# Refining a Helical Minibinder for an MSMEG_0570 Family Protein

The target is an MSMEG_0570 family protein from bacteria.

Target sequence: MPEMTFRVRWPDGVEQRCYSPSLVVHEHFSIDDCYTVADFVERTGRAMAEASDRVRARFGFACTSAAATAEAVSRAAARYPGDAAVRVVAMHPPLEAS

Starting binder sequence: SEYDLPFMMHFIYNHMYREFEQMGDRFTEEVLERMVQEMQNATMENFGEEMSEEERREFEQFFRRLLREFRERIRERNQ

Co-folded model of the target and the binder:
């Protein structure tokens, strides 16, 4: 299906489950990779904008879900230094090998 | 990839429910009606030629049920 979730672990060990209306998240993140908090926020912003564009083009959705994910990530990130580490710990469904 | 009406209806319903939860009071009847119209237009443009006449009627009934259900949810929230 076109939607997915991804889970991240913030620098203090707190985990956050994030929703995407598109599988495009696999083009921006990989499981077990680490990113700085600043980079993660910027990548999530790009991924959610692309997800929104894809879903609107195919299904006509208003894209507040993608925007809400980007905002939730940005809000959570404010608790941490920009150079601290964030890890992507799960992506469902996983990327199939190509 | 492959057109699949049941999956499309399930995906649309779940999206609508997420929008209802996330927008709170901003999810008005006007917003609901605009969303459904935009979805009907887009899905007919992108998938309409792949639908049989029976599937098209089923999909139209789905959108009518979607409108009815979420109108009820909006009104219940406002009570």
């Amino acid at each position: 299906m076109p939607e997915m979730t991804f889970r991240v672990r913030w620098p203090d060990g707190v985990e956050q489950r994030c929703y995407s209306p598109s599988l495009v998240v696999h083009e921006h993140f990989s499981i077990d990779d680490c990113y700085t908090v600043a980079d993660f926020v910027e990548r999530t912003g790009r991924a959610m904008a692309e997800a929104s564009d894809r879903v609107r083009a195919r299904f006509g959705f208003a894209c507040t879900s993608a925007a809400a994910t980007a905002e939730a990530v940005s809000r959570a990130a404010a608790r941490y230094p920009g150079d601290a580490a964030v890890r992507v710990v799960a992506m469902h469904p996983p990327l199939e090998a190509s | 990839s492959e057109y699949d009406l049941p999956f499309m209806m399930h995906f649309i319903y779940n999206h609508m429910y997420r929008e209802f939860e996330q927008m709170g009071d901003r999810f008005t009847e006007e917003v609901l009606e605009r969303m459904v119209q935009e979805m009907q237009n887009a899905t007919m443009e992108n998938f309409g030629e792949e639908m049989s006449e029976e599937e098209r009627r089923e999909f139209e009934q789905f959108f009518r049920r979607l409108l009815r259900e979420f109108r009820e949810r909006i009104r219940e929230r406002n009570q």

Every structure and every outcome below is a model's computed opinion, not a laboratory measurement.

## H15Q

The first candidate replaced a histidine in the binder's first helix with glutamine. In the starting design, H15 lay against the target's F61 and made no hydrogen bond. The effect of H15Q on binding was predicted to be favorable, and the swap was carried forward. Q15 kept its contact with F61 and added hydrogen bonds to the target's E3 and Y19. Nearby, the binder's E19 and M35 also came to rest on F61, while F11 let go of it. The likely reason for the gain is that glutamine could serve polar and aromatic neighbors at once.

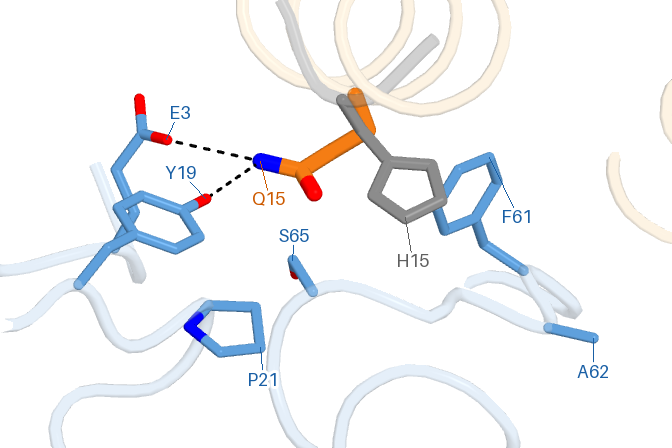
Close-up of H15Q, with the old side chain in gray, the new one in orange and target residues, including E3, Y19 and F61, in blue. Each close-up shows one of several predicted models, with close polar atoms joined by dashes; only those that persist from model to model count as bonds in the text.

## E38I

E38, in the binder's second helix, made only faint contact with the target's F59 and G60. The swap put a greasy isoleucine in place of this acid. Consider E38I, then, which was predicted to leave binding about as it was; the working design stayed unchanged. I38 rested more firmly on G60, and the binder's N14 gained a hydrogen bond to E3, but F47 lost its contact with F59. These small gains and losses may have offset one another.

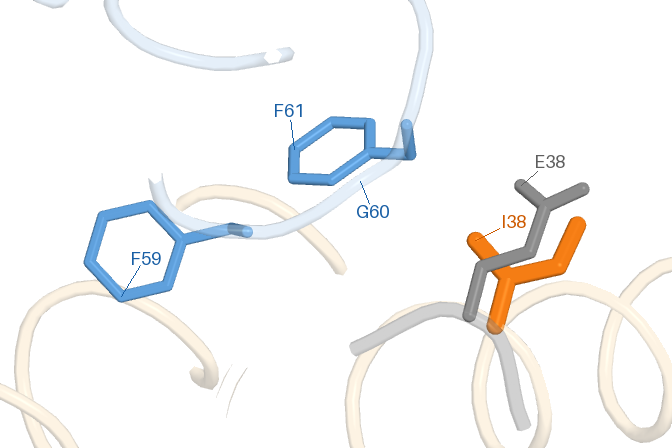
Close-up of E38I beside target residues F59, G60 and F61.

## F11M and E19W

This candidate changed two first-helix residues together. F11 sat against the target's M1, P2, E3 and F59. E19 touched F61, C63 and T64, and its side chain hydrogen-bonded to both the side chain and the backbone of T64. The F11M, E19W variant was predicted to bind the target less avidly than the working design, and it was set aside. Neither new side chain could be placed with confidence, so their contacts cannot be described. One plausible cause is that tryptophan could not replace the acid's hydrogen bonds, but the pairing leaves the blame unassigned.

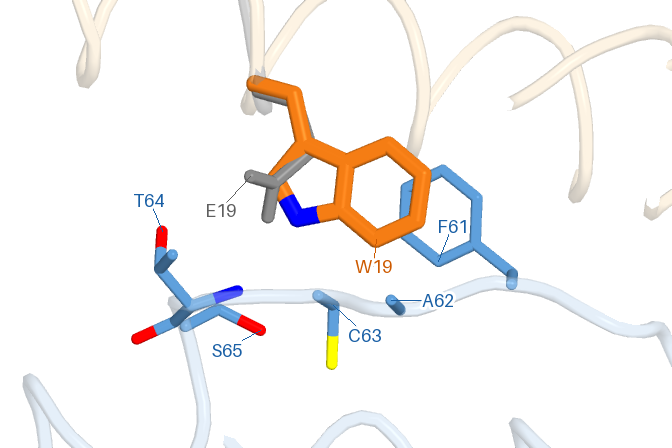
Close-up of E19W laid onto the earlier design's pose, near target residues F61, C63 and T64.

## F11M and E19F

The same two positions changed again, this time with phenylalanine at 19. The residues being replaced were as before: F11 against M1, P2, E3 and F59, and E19 bonded to T64. The combined effect of F11M and E19F on binding was predicted to be strongly detrimental, and the working design stood. Again the model offered no trustworthy placement for either side chain. Phenylalanine has no polar group with which to replace the acid's bonds to T64, which may have contributed, though F11M could have done harm as well.

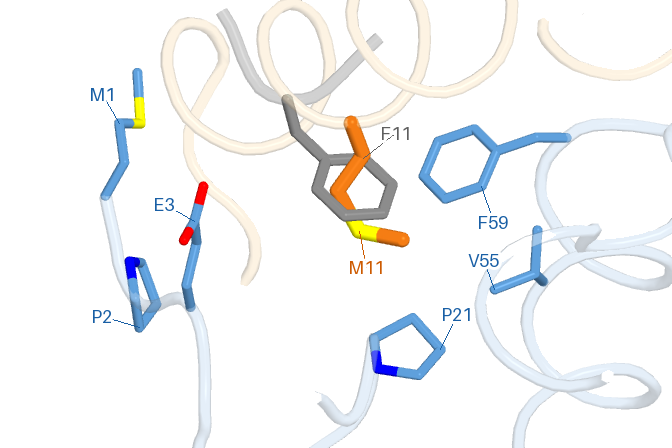
Close-up of F11M near target residues M1, P2, E3 and F59.

## F7N and E19Q

Here F7, near the start of the first helix and resting on the target's M1, became asparagine, while E19, still bonded to T64, became glutamine. Consider this pair, which was predicted to make little difference to binding; neither swap was kept. N7 still touched M1. Q19 still touched T64, but its side chain now hydrogen-bonded to the backbone of A62. The binder's Q22 gained a contact with T64 and a bond to the backbone of S65, whereas Q15 lost its bond to E3. Glutamine, uncharged but still polar, perhaps preserved enough of the acid's role.

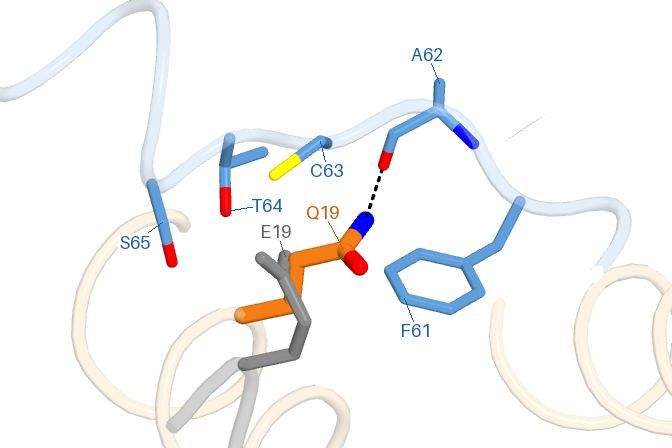
Close-up of E19Q near target residues A62, C63 and T64.

## Q22L and M23Q

Q22, one helical turn beyond E19, touched the target's S65. Its neighbor M23 had no steady contact with the target. The candidate made the first greasy and the second polar. The Q22L, M23Q variant was predicted to bind the target more avidly than the working design, and both swaps were carried forward. L22 reached T64, S65 and A68, while Q23 only grazed T64. N14 gained a bond to E3, E19 lost C63, and F47 lost F59. Leucine's added hydrophobic contact, notably with A68, is a reasonable explanation, although the two swaps were never separated.

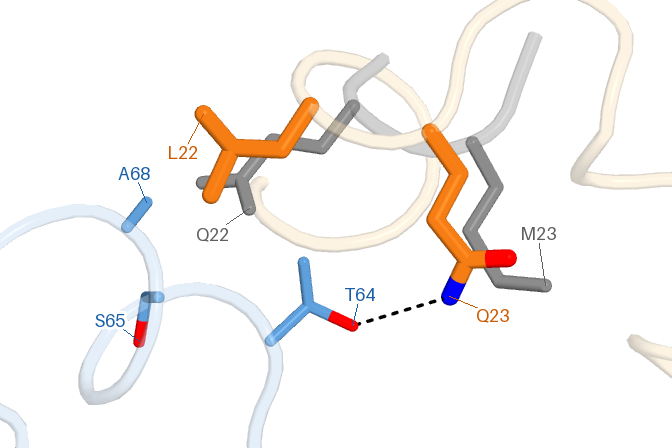
Close-up of Q22L and M23Q near target residues T64, S65 and A68.

## Q15H

This swap restored histidine at position 15, where glutamine was now hydrogen-bonded to the target's Y19 and resting on F61. The effect of Q15H on binding was predicted to be detrimental, so glutamine stayed. H15 touched F61 and C63 but lost the bond to Y19. The binder's R18 partly filled the gap, with a salt bridge to E3 and a hydrogen bond to Y19, while M35 moved off F61. The loss of glutamine's own polar contact probably mattered, in keeping with the first trial.

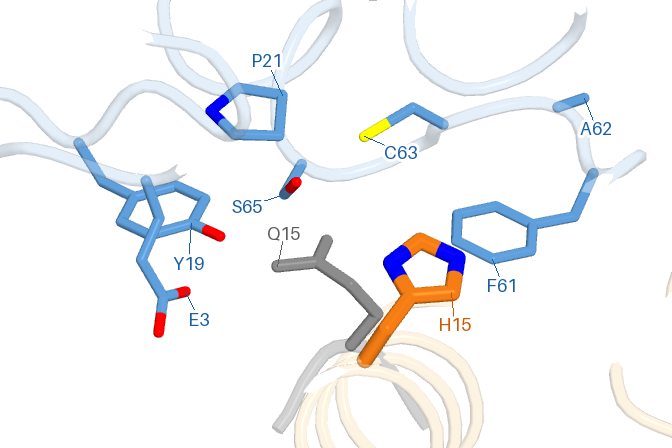
Close-up of Q15H near target residues E3, Y19, F61 and C63.

## E38N

Position 38 was tried again, with asparagine in place of the glutamate that brushed F59 and G60. Consider E38N, which was predicted to leave binding nearly untouched; the working design did not change. N38 made the same faint contacts, and F7 gained a touch on the target's P2. A residue so lightly engaged probably had little to lose.

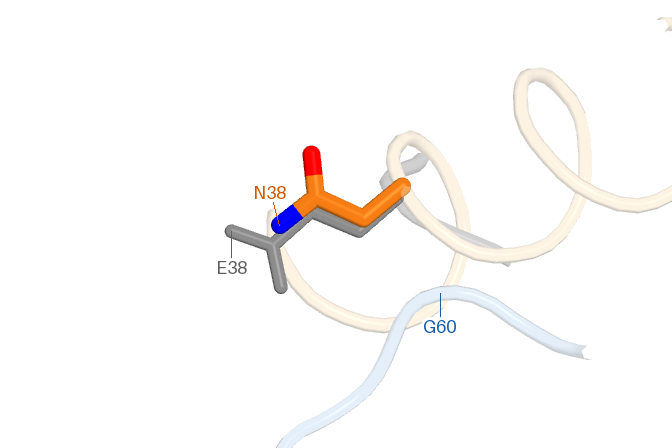
Close-up of E38N beside target residue G60.

## F7E and M39I

Two separate sites changed in this candidate. F7, in the first helix, rested on the target's M1, and M39, in the second, rested on F61. The swaps brought in an acid and a branched hydrophobic residue. The F7E, M39I variant was predicted to bind the target more avidly than the working design, and both changes were adopted. Yet E7 merely skimmed M1, and I39 kept the same partner as the methionine had. The contacts do not explain the gain, nor do they show which swap produced it.

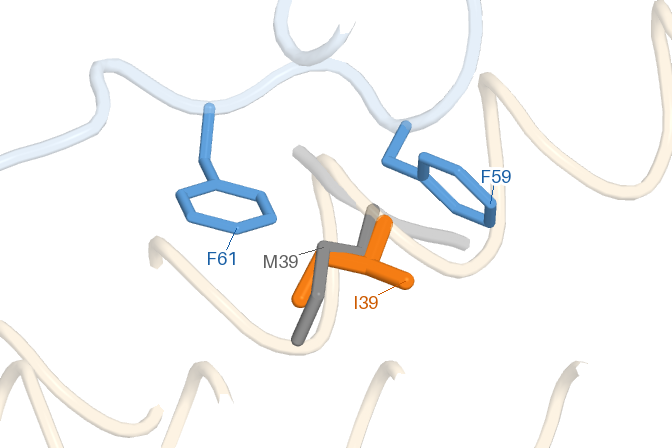
Close-up of M39I near target residues F59 and F61.

## I39T and N46M

Both swaps fell in the second helix. I39 lay on the target's F61, and the side chain of N46 hydrogen-bonded to the backbone of A57 and R58. The effect of I39T with N46M on binding was predicted to be detrimental, and the working design was retained. T39 touched F59 and F61 and bonded to the backbone of F59, but M46 only rested on R58. Methionine's side chain could not replace asparagine's hydrogen bonds, a likely cost, although the share due to I39T is unknown.

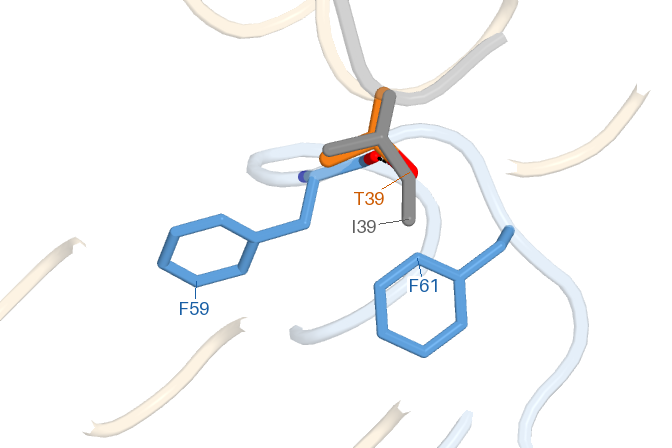
Close-up of I39T near target residues F59 and F61.

## E19W

Tryptophan now replaced E19 with no other change. The acid touched T64 and hydrogen-bonded to its side chain and backbone. Consider E19W alone, which was predicted to worsen binding severely; the acid remained. W19 lay against T64, A67 and A68, and the whole pose shifted. E7 gained a salt bridge to R58 and contact with F59, and F11 gained V55. In exchange, F11 lost E3, I12 lost F59, and N14 lost its bond to E3. The bulky ring, unable to replace the acid's bonds, probably disturbed the fit.

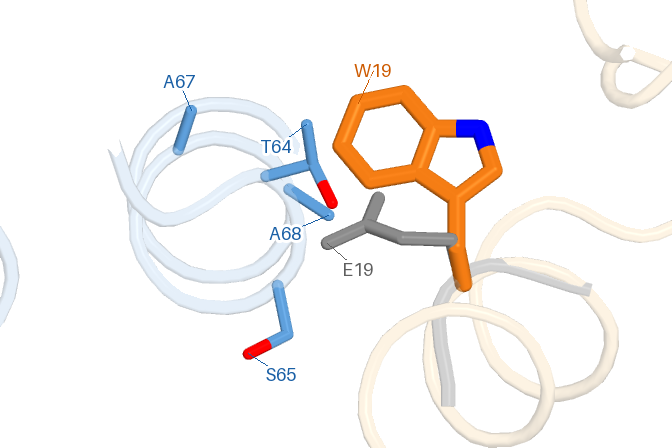
Close-up of E19W, with the old binder laid onto the new pose, near target residues T64, A67 and A68.

## Q15H and A42G

Histidine returned at position 15, where Q15 bonded to Y19 and touched F61. With it came a second-helix swap, glycine for A42, which rested on the target's F59. The Q15H, A42G variant was predicted to bind the target far less avidly than the working design, and it was dropped. H15 touched F61 and C63, and G42 only grazed F59 and G60. F47 gained R58, but I12 lost F59, L22 lost T64, and M35 lost F61. The loss of glutamine's bond to Y19 again offers a partial reason; A42G may have added to the harm.

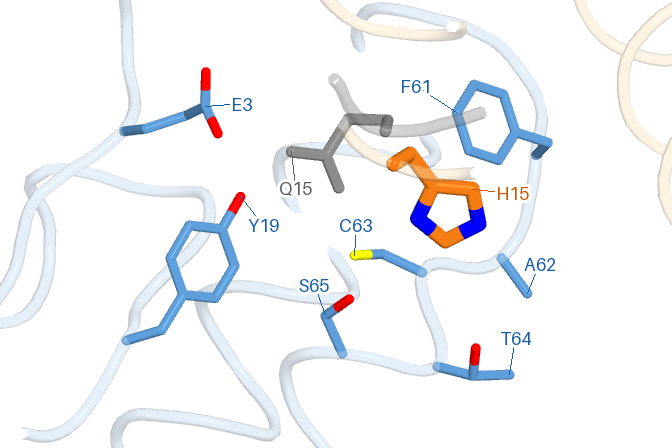
Close-up of Q15H near target residues Y19, F61 and C63.

## N14R and R18F

These first-helix swaps moved a positive charge from one position to another. N14 hydrogen-bonded to the target's E3, and R18 lay against Y19. The effect of N14R and R18F together on binding was predicted to be neutral, and neither was kept. R14 formed a salt bridge with E3, while F18 touched Y19 and S65. Each new residue kept its predecessor's main partner, which may be why little changed.

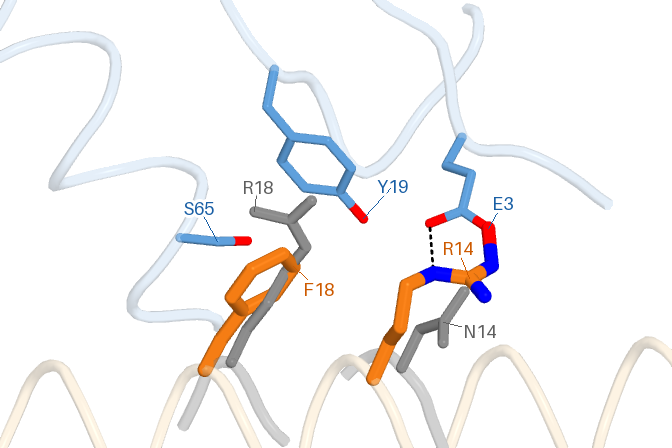
Close-up of R18F and N14R near target residues E3, Y19 and S65.

## E7I

E7 barely met the target's M1. This candidate exchanged its charge for a hydrophobic side chain. Consider E7I, which was predicted to improve binding; isoleucine entered the working design. I7 made only light contact with M1 and P2, and Q15 regained its hydrogen bond to E3. A greasy residue may simply suit M1 and P2 better than an acid does.

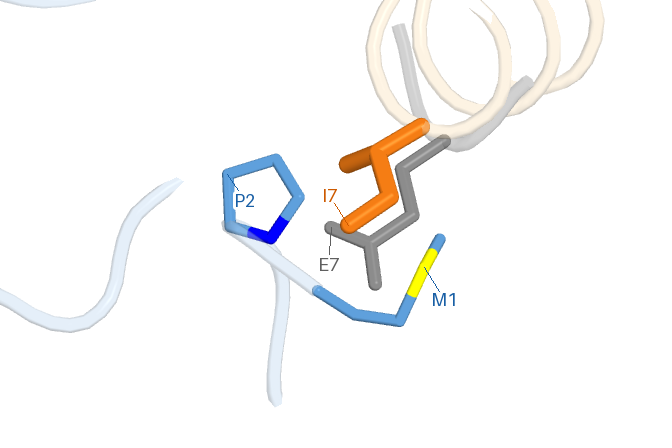
Close-up of E7I near target residues M1 and P2.

## F11E

F11 lay against the target's P2, E3 and F59. The swap placed an acid there. The F11E variant was predicted to bind the target far less avidly than the working design, and phenylalanine stayed. E11 still touched P2 and F59 and gained a salt bridge to R58, while I39 reached F59. Q15, however, lost its bond to E3. The new salt bridge evidently did not make up for putting a charge in a largely hydrophobic spot.

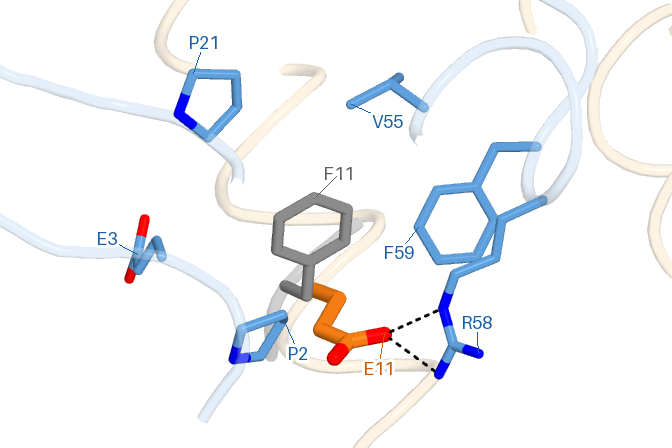
Close-up of F11E near target residues P2, E3, R58 and F59.

## F11H

Histidine was next at the same position, replacing the phenylalanine that touched P2, E3 and F59. The effect of F11H on binding was predicted to be severely detrimental, and the working design held. H11 kept P2 and F59 but lost E3, while Q23 gained T64. Histidine is aromatic too, but smaller and more polar, and so probably a poorer match for this greasy surface.

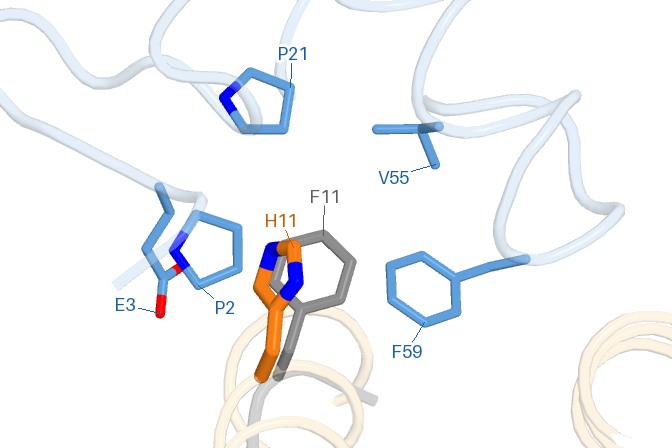
Close-up of F11H near target residues P2, E3 and F59.

## E45R

E45, in the second helix, had no steady contact with the target. The swap reversed its charge. Consider E45R, which was predicted to leave binding about the same; it was not adopted. R45 found no steady partner either, which fits the lack of effect.

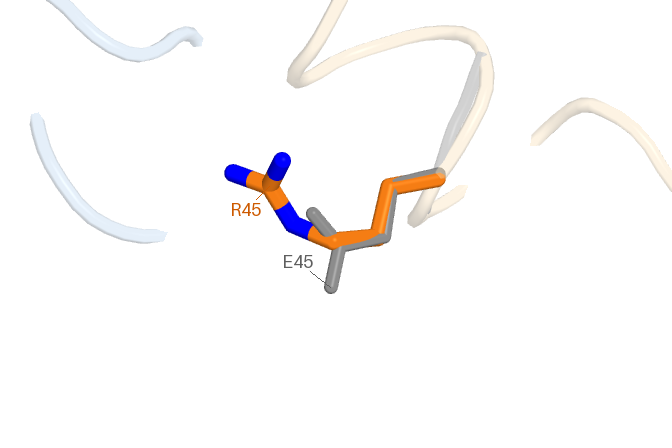
Close-up of E45R, with no target residue near enough to be drawn.

## The final design

The best design overall was the one reached with E7I. It differed from the start by F7I, H15Q, Q22L, M23Q and M39I, and was predicted to bind far better.

Final binder sequence: SEYDLPIMMHFIYNQMYREFELQGDRFTEEVLERMVQEIQNATMENFGEEMSEEERREFEQFFRRLLREFRERIRERNQ

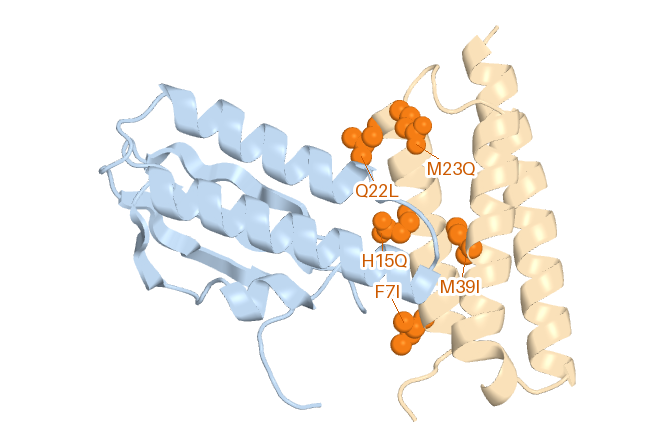
The whole final complex, with the target in pale blue, the binder in pale orange and the side chains that differ from the start as orange spheres.

## What this target wants from a binder

The predictions favor a hydrophobic core with polar residues placed around it. Position 11 is the clearest case: phenylalanine against P2, E3 and F59 is preferred, and glutamate and histidine were each predicted to be very costly. Position 15 favors glutamine, which can touch F61 while bonding to Y19 and E3; histidine was the poorer choice in every comparison.

Position 19 calls for a polar side chain that can hydrogen-bond near T64. Glutamate served well, glutamine was tolerated alongside F7N, and tryptophan alone was strongly disfavored. At position 22, leucine against T64, S65 and A68 looks favorable, though it arrived with M23Q. Position 7 prefers isoleucine to glutamate, but isoleucine was never compared directly with the original phenylalanine.

In the second helix, the predictions favor keeping asparagine at 46 for the backbone of A57 and R58, and a hydrophobic residue at 39 facing F61. Both lessons rest on paired swaps and remain tentative, as does the case for alanine over glycine at 42. Positions 38 and 45 seem permissive. Above all, the predictions advise against charge at position 11, a bulky aromatic at 19, and the loss of side chains that already hydrogen-bond to the target.